Mutating an antibody Fv against FliW

The target is the flagellar assembly factor FliW from Carboxydothermus hydrogenoformans.

Target sequence: MFILRLFSPAFGEIEADESQIFSFPEGLPGFSHLKKFLLIRHRDNSPFFFLIAIDEPEIYFILIEPSRLLADYHVELSCEQQGLLHLSEETPVLSLNIVRIPPEAKEMIINLKAPVVFNLQEKIARQIILDADYPVRYPIPLSKVKEKADAGTK

Starting Fv, with each chain numbered sequentially: VH: QVQLVQPGAEVKKPGTSVKLSCKASGGTFSNYAMHWVRQAPGQGLEWIGEIIPIFGTANYNQKFQGRATLTVDKSTSTAYMELSSLRSEDTAVYYCAREEYYYAPGSYYGMDVWGQGTLLTVSS VL: DIVMTQSPDSLAMSLGERVTLNCKASQSVDSYVSWYQQKPGQSPKLLIYDASNRATGVPDRFSGSGSATDFTLTISSVQAEDVADYHCQQYYSTPWTFGQGTKLEIK

Folding the sequences together gives this model.
């Protein structure tokens, strides 16, 4: 049973349930008025996700799970940041990074400086600026994604 | 729609510093990366660096070896570029330029709004 | 640093002619190339981004193509107002770099 139906120009009609809806108390940069987003995994075993604004579904973002591609990338949140996300040691968390993929590009550009961190229990999320000196514009081959997907048998 | 306003000219002596301003209007300051690009007389364009206010990051062309400092004042929607230890080779028009930073699919990537430039003359 | 080399350095064309400007990168820059028009005494104006996408408000006579190291800007039917310097720029790797420019004139 789906609890939300919306239409997105990029995705058509979407049916989603409560577990896919996240509250963004401060929105995203440039979109602070957008407080609720739908998070959809591209498909099973894909590191890609789509983050779709519920109130303006023509606005969406492509996110990637970097842990499957970048072994040395670590998201370390300050105590203040953990508090803003209501995190404790046992809270299930998902960390994703916004990517840009131009048409026909062979490499995507990842913002490693500012991941989007999701509290999977309370369904809140924020874009967090890390203290570590990670680049805002990090190129990575799309072929690296295919290698991980093939290894995962899809 | 963003407009970028820069002062027309500055004159400085070698060995001094200059702080060039770029005032944005007509949009939110945090929605974009601000770039600085210079053009010496009769020469091509040279990228100095960028500042991305929402992430608090600045990235520099290493050629400027810590001589350039990029900052922003969000309360006045003004970006600044300070260049120290000026030389005659720093004589150029200095542009600020906006890049729409947001990475939504279909987002534009490029410096789509430019200031009119400030002519910096460094001479004794 | 990635060097962007444009050719020709200058050219003069008759109105209505097709113009092709070339830009070569010293290493692959994928599709991360923009083209700028700079009219005399003016600041640059973005024409093309991501190698082939026209910026808003740019006439459809302007088109871009290429990938990896070789890029072109084409003006299908040159107009008097197209007199300018044209610069390519890579944004694949910092520092971002521009080509030296191609000057277009009308005979």
């Amino acid at each position: 049973m789906f609890i939300l139906r919306l239409f997105s120009p990029a995705f058509g009609e979407i049916e989603a349930d409560e577990s896919q809806i996240f509250s963004f108390p401060e929105g995203l940069p440039g979109f602070s008025h957008l407080k609720k987003f739908l998070l959809i995994r591209h498909r099973d075993n894909s590191p890609f996700f789509f983050l779709i604004a519920i109130d303006e579904p023509e606005i969406y973002f492509i996110l990637i799970e970097p842990s499957r591609l970048l072994a040395d990338y670590h998201v370390e949140l300050s105590c203040e940041q953990q508090g803003l996300l209501h995190l404790s040691e046992e809270t299930p968390v998902l960390s994703l990074n916004i990517v840009r993929i131009p048409p026909e590009a062979k490499e995507m550009i990842i913002n490693l400086k500012a991941p989007v961190v999701f509290n999977l229990q309370e369904k809140i999320a924020r874009q967090i600026i890390l203290d570590a000196d990670y680049p805002v514009r990090y190129p990575i081959p799309l072929s690296k994604v295919k290698e991980k997907a093939d290894a995962g048998t899809k | 729609q963003v407009q970028l306003v820069q002062p027309g000219a500055e004159v400085k002596k070698p060995g001094t510093s200059v702080k060039l301003s770029c005032k944005a209007s007509g949009g939110t300051f945090s929605n974009y990366a601000m770039h600085w690009v210079r053009q010496a007389p009769g020469q091509g364009l040279e990228w100095i660096g960028e500042i991305i206010p929402i992430f608090g990051t600045a990235n520099y062309n290493q050629k400027f070896q810590g001589r350039a400092t990029l900052t922003v004042d969000k309360s006045t929607s003004t970006a600044y570029m300070e260049l120290s230890s000026l030389r005659s080779e720093d004589t150029a028009v200095y542009y600020c330029a906006r890049e729409e930073y947001y990475y939504a699919p279909g987002s534009y990537y490029g410096m789509d709004v430019w200031g009119q430039g400030t002519l910096l003359t460094v001479s004794s | 640093d990635i060097v962007m080399t444009q050719s020709p350095d200058s050219l003069a064309m008759s109105l209505g002619e097709r113009v092709t400007l070339n830009c070569k990168a010293s290493q692959s820059v994928d599709s991360y190339v923009s083209w700028y028009q700079q009219k005399p005494g003016q600041s640059p104006k973005l024409l093309i981004y991501d190698a082939s996408n026209r910026a808003t408000g740019v006439p459809d006579r302007f088109s871009g193509s290429g990938s990896a190291t070789d890029f072109t800007l084409t003006i299908s039917s040159v107009q008097a107002e197209d007199v300018a310097d044209y610069h390519c720029q890579q944004y694949y790797s910092t520092p971002w770099t521009f080509g030296q420019g191609t000057k277009l004139e009308i005979k």

Every structure here is computed, and every binding outcome is a prediction from the modeled interface rather than a measurement.

1. The first step mutates heavy-chain glycine 56 to aspartate, alanine 104 to glycine and proline 105 to serine. Gly56 has no stable contact, Ala104 grazes target Tyr60 and Phe61, and Pro105 rests against target Tyr60 and Ile62. This variant is predicted to bind worse, so the starting design remains the baseline. Asp56 finds no partner, and Gly104 and Ser105 only skim the target. This combination probably gives up packing without replacing it.

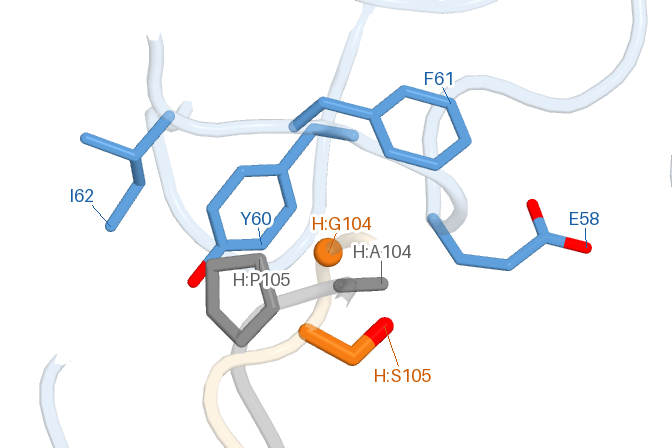
Heavy-chain proline 105 to serine and alanine 104 to glycine, with old side chains gray, new ones orange, and target Glu58, Tyr60, Phe61 and Ile62 blue. In every panel, a dashed line is a polar contact in that particular model; a bond that most other predictions lack is treated as absent in the text.

2. Heavy-chain tyrosine 102 to leucine now accompanies alanine 104 to glycine and proline 105 to serine. Tyr102 lies against target Phe31 and Phe61. With these mutations, the modeled binder appears to bind far less tightly, and the baseline stays. Ser105 reaches target Phe61, but Leu102 has no stable contact, and heavy-chain Thr57 and Tyr103 lose packing. The three changes together may unsettle the loop.

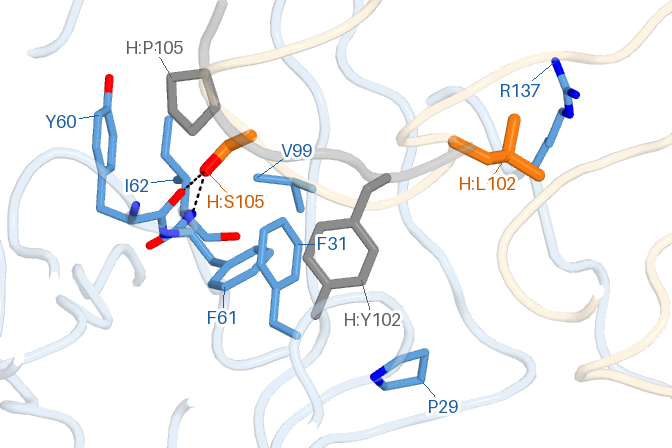
Heavy-chain proline 105 to serine and tyrosine 102 to leucine, with target Phe31, Tyr60, Phe61 and Ile62.

3. This step mutates light-chain serine 31 to arginine. Ser31, in CDR-L1, only brushes target Pro103, Glu104 and Ala105. Under this mutation, predicted binding is better, and the variant becomes the baseline. Arg31 packs against target Glu104, forms a salt bridge with it, and hydrogen-bonds to the backbone of target Pro103. A long, positive side chain likely reaches an acidic loop that serine is too short to engage.

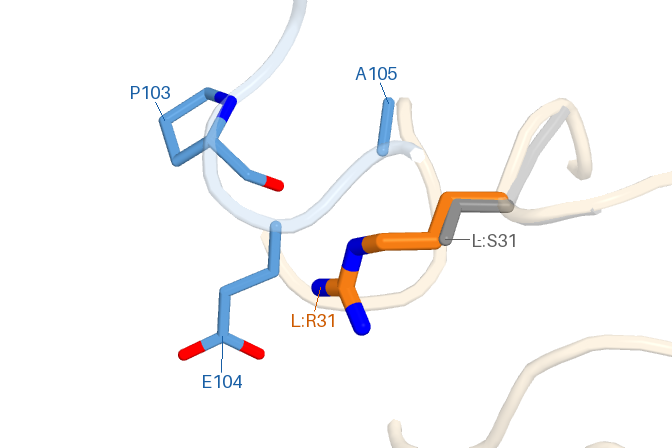
Light-chain serine 31 to arginine, with target Pro103, Glu104 and Ala105.

4. Next come heavy-chain phenylalanine 55 to tyrosine, tyrosine 102 to histidine and alanine 104 to glycine. Phe55 sits on target Ala114, Ile129 and Val136. Tyr102 contacts target Pro29, Phe31, Phe61, Ile98 and Gln127, while Ala104 makes only glancing contact. The prediction shows little change from the baseline, which is kept. Tyr55 retains its packing and hydrogen-bonds to target Asn111, but His102 and Gly104 merely graze the surface. Gains and losses may cancel.

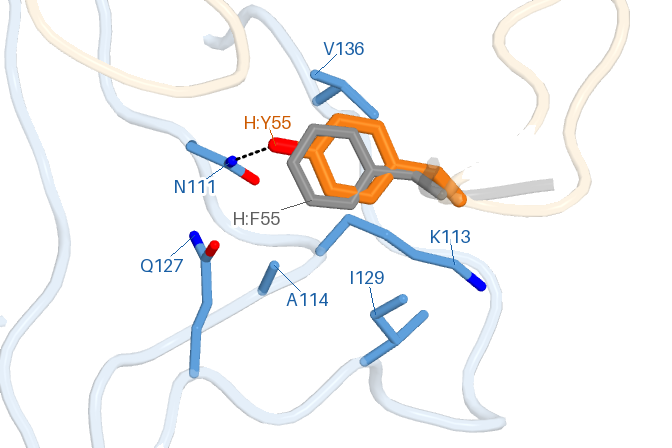
Heavy-chain phenylalanine 55 to tyrosine, with target Asn111, Ala114, Ile129 and Val136.

5. The mutations are heavy-chain threonine 57 to aspartate, tyrosine 103 to tryptophan and tyrosine 109 to tryptophan. Thr57 touches target Lys113. Both tyrosines lie against target Arg100, with Tyr109 hydrogen-bonding to it and Tyr103 to target Arg137. The variant is predicted to be affinity-lowering and is dropped. Asp57 forms a salt bridge with target Lys113, and both tryptophans touch more residues, while heavy-chain Tyr102 leaves target Pro29 and Phe61. The contacts do not clearly explain the decline.

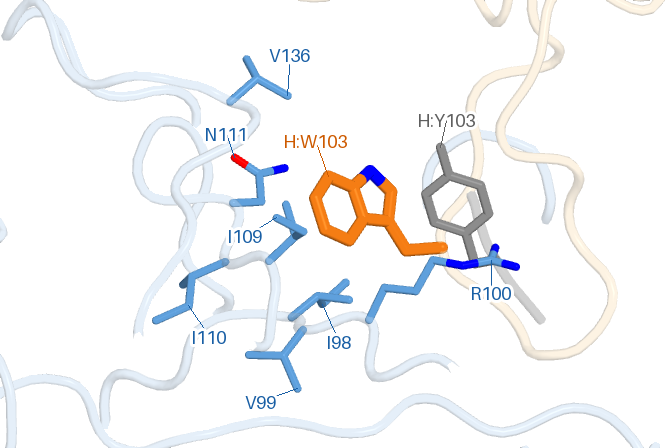
Heavy-chain tyrosine 103 to tryptophan, with target Ile98, Val99, Arg100, Ile109, Ile110 and Asn111.

6. This step pairs heavy-chain glutamate 99 to aspartate with light-chain aspartate 50 to glutamine. The old residues form salt bridges with target Arg137 and Arg100, respectively. Against the baseline, computed binding is far worse, and neither mutation is kept. The binder cannot be placed reliably, so its new contacts are unknown. Shortening one acid and neutralizing the other plausibly weakens the pairing with these arginines.

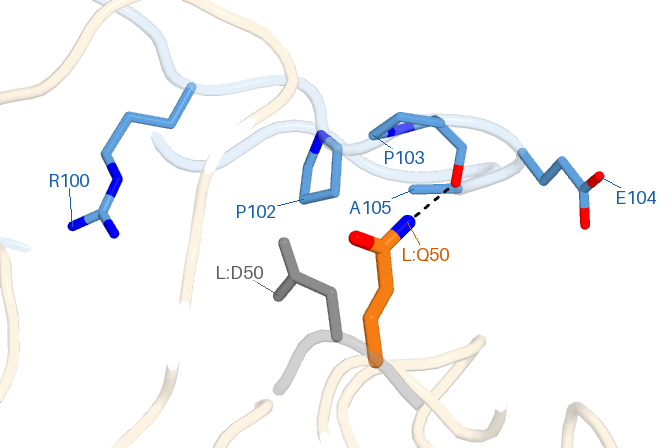
Light-chain aspartate 50 to glutamine, with target Arg100 and Pro102.

7. Heavy-chain alanine 104 to glycine and proline 105 to leucine join light-chain arginine 31 to serine. Ala104 skims the surface, Pro105 rests on target Tyr60, and Arg31 holds target Pro103 and Glu104. The variant is expected to bind worse, leaving the baseline unchanged. Leu105 packs against target Tyr60 and Ile62, but Ser31 forfeits the salt bridge and backbone hydrogen bond. Given step 3, that reversal probably contributes.

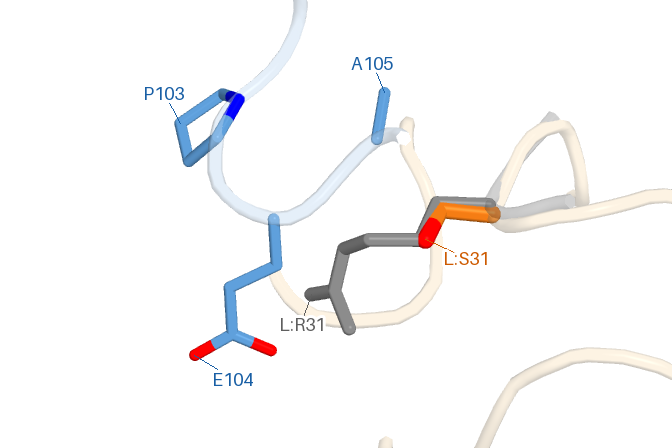
Light-chain arginine 31 to serine, with target Pro103, Glu104 and Ala105.

8. This step combines heavy-chain tyrosine 103 to tryptophan and proline 105 to serine. Tyr103 contacts target Arg100 and Arg137, and Pro105 contacts target Tyr60. With this pair, the modeled binder appears to bind more tightly, and both mutations enter the baseline. Trp103 spans two target strands, Ile98 through Arg100 and Ile109 through Ile110, and reaches Asn111 beside them. Ser105 hydrogen-bonds to the backbone of target Glu58 and Tyr60. Serine offers a hydroxyl and a backbone NH that proline lacks, which may help here, although the two mutations' effects cannot be separated.

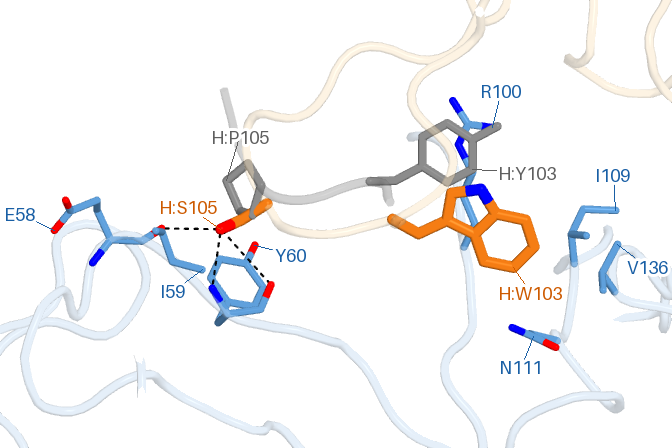
Heavy-chain tyrosine 103 to tryptophan and proline 105 to serine, with target Glu58, Tyr60, Arg100, Ile109 and Asn111.

9. Next are heavy-chain phenylalanine 55 to tyrosine and tyrosine 109 to tryptophan. Phe55 covers target Ala114, Ile129 and Val136, and Tyr109 leans on target Arg100. Under these mutations, predicted binding is far worse, and the baseline stays. No dependable model of the complex emerges, so contacts cannot explain the result.

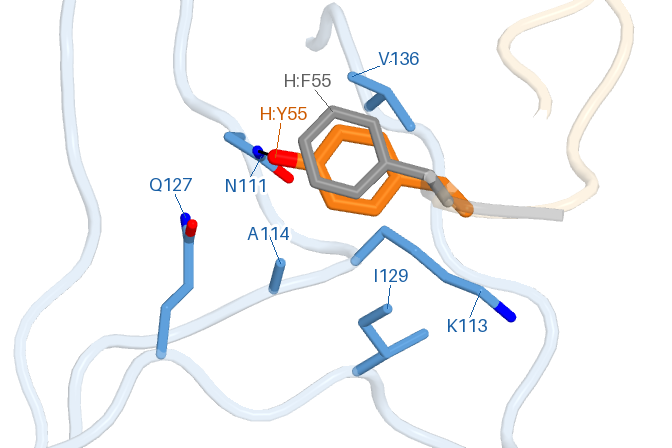
Heavy-chain phenylalanine 55 to tyrosine, with target Asn111, Ala114, Ile129 and Val136.

10. Heavy-chain tyrosine 102 to methionine comes with light-chain aspartate 50 to methionine. Tyr102 touches target Pro29 and Phe31, while Asp50 pairs with target Arg100 and touches target Pro102. The prediction is a regression from the baseline, so both are dropped. Met102 keeps its neighbors and adds target Phe61, but Met50 retains only target Pro102. The lost salt bridge is a likely cost, even though heavy-chain Glu99 now reaches target Arg100.

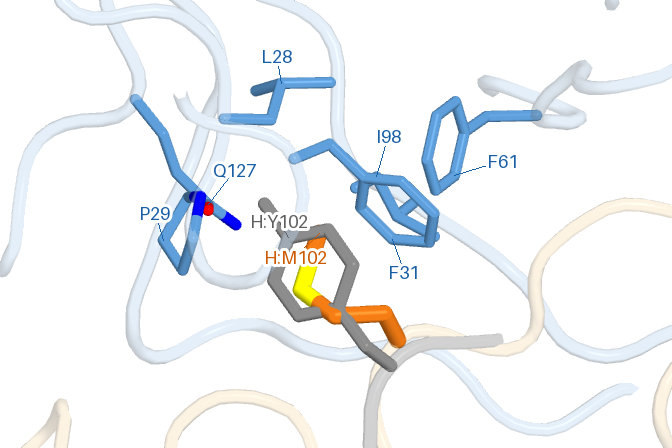
Heavy-chain tyrosine 102 to methionine, with target Pro29, Phe31 and Phe61.

11. This step mutates heavy-chain tyrosine 102 to leucine and tyrosine 108 to threonine, plus light-chain threonine 94 to tyrosine. Only Tyr102 has stable contacts beforehand, with target Pro29 and Phe31. The variant is predicted to be affinity-enhancing and becomes the baseline. Leu102 keeps target Phe31, Thr108 makes no lasting contact, and Tyr94 hydrogen-bonds to target Arg137. Tyrosine's longer reach from CDR-L3 may supply the gain, but it is not tested alone. Leu102 also appears in step 2, so its surroundings seem to matter.

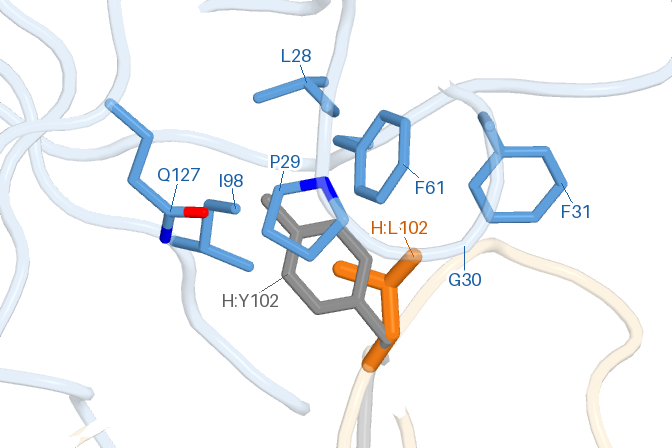
Heavy-chain tyrosine 102 to leucine, with target Pro29, Phe31, Phe61 and Ile98.

12. Heavy-chain phenylalanine 55 to tyrosine and tyrosine 109 to tryptophan return, alongside tyrosine 101 to methionine. Phe55 and Tyr109 sit as they do before step 9, and Tyr101 brushes target Pro29. This variant is predicted to bind slightly better, and all three mutations enter the baseline. Tyr55 adds target Lys113 to its packing and hydrogen-bonds to target Asn111. Met101 lies against target Arg137, and Trp109 against target Arg100. The contrast with step 9 could reflect the flexible methionine or the mutations adopted in step 11.

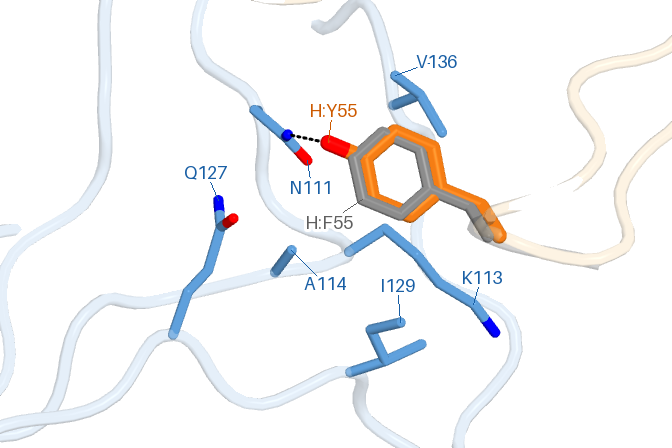
Heavy-chain phenylalanine 55 to tyrosine, with target Asn111, Lys113, Ala114, Ile129 and Val136.

13. Heavy-chain isoleucine 54 to valine accompanies light-chain tyrosine 32 to glutamate. Ile54 touches target Pro29. Tyr32 packs against target Pro102 and Ile109 and hydrogen-bonds to the backbone of target Glu107. With these mutations, the modeled binder appears to bind about as tightly, and the baseline is kept. Val54 only grazes target Ile129, while Glu32 forms a salt bridge with target Arg100. Charge pairing may offset the lost packing.

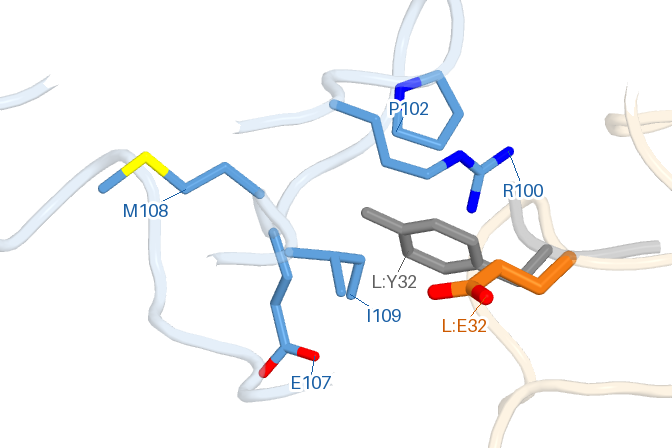
Light-chain tyrosine 32 to glutamate, with target Arg100, Pro102, Glu107 and Ile109.

14. This step mutates heavy-chain tryptophan 103 to isoleucine. Trp103 covers target Ile98 through Arg100 and Ile109 through Asn111. Under this mutation, predicted binding is essentially unaffected, and the baseline stays. Ile103 merely brushes target Phe61, while heavy-chain Leu102 gains target Ile98 and heavy-chain Ala104 shifts onto target Ile59. The loop may compensate, which suggests that a residue with many contacts can still be replaceable.

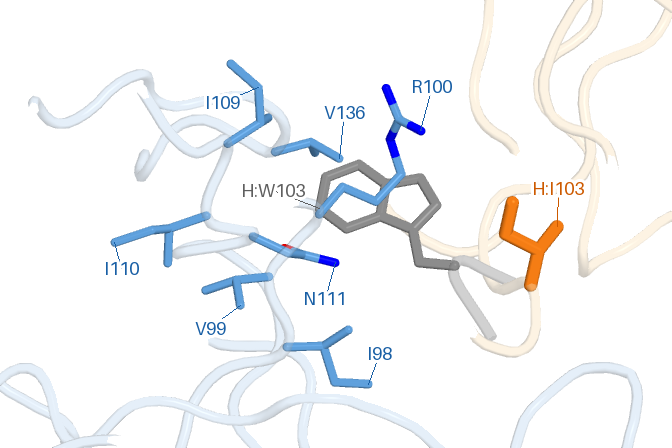
Heavy-chain tryptophan 103 to isoleucine, with target Ile98, Val99, Arg100, Ile109, Ile110 and Asn111.

The best design is the baseline from step 12, which has a confidently modeled interface and is predicted to bind far better than the start. It carries heavy-chain Tyr55, Met101, Leu102, Trp103, Ser105, Thr108 and Trp109, with light-chain Arg31 and Tyr94.

Final sequence: VH: QVQLVQPGAEVKKPGTSVKLSCKASGGTFSNYAMHWVRQAPGQGLEWIGEIIPIYGTANYNQKFQGRATLTVDKSTSTAYMELSSLRSEDTAVYYCAREEMLWASGSTWGMDVWGQGTLLTVSS VL: DIVMTQSPDSLAMSLGERVTLNCKASQSVDRYVSWYQQKPGQSPKLLIYDASNRATGVPDRFSGSGSATDFTLTISSVQAEDVADYHCQQYYSYPWTFGQGTKLEIK

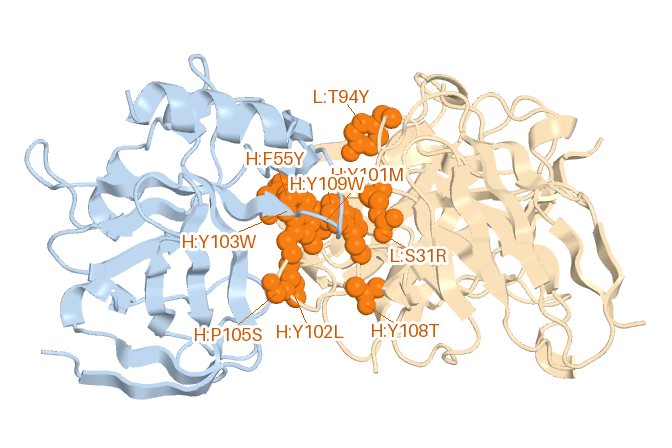
The final complex, with the target pale blue, the binder pale orange, and side chains that differ from the start as orange spheres.

Against FliW, the predictions favor complementary charges. Heavy-chain Glu50 and Glu99 pair with target Arg137, which also meets heavy-chain Met101 and light-chain Tyr94 and Trp96. Light-chain Asp50 pairs with target Arg100, supported by an aromatic ring at heavy-chain position 109. Light-chain Arg31, reaching the loop around target Glu104, is the only gain traced to a single mutation.

Around these charges, the predictions favor an aromatic ring at heavy-chain position 55 over target Ala114, Ile129 and Val136, and a hydrophobic side chain at heavy-chain position 102 beside target Phe31. Heavy-chain position 103 accepts tryptophan or isoleucine, and heavy-chain Ser105 seems useful when it can hydrogen-bond to the backbone of target Tyr60.

The predictions discourage removing the charge of light-chain Asp50, shortening heavy-chain Glu99 or placing glycine at heavy-chain position 104, although each is tried only alongside other mutations. Because the same mutations can fare very differently in different company, each combination needs its own comparison with the baseline.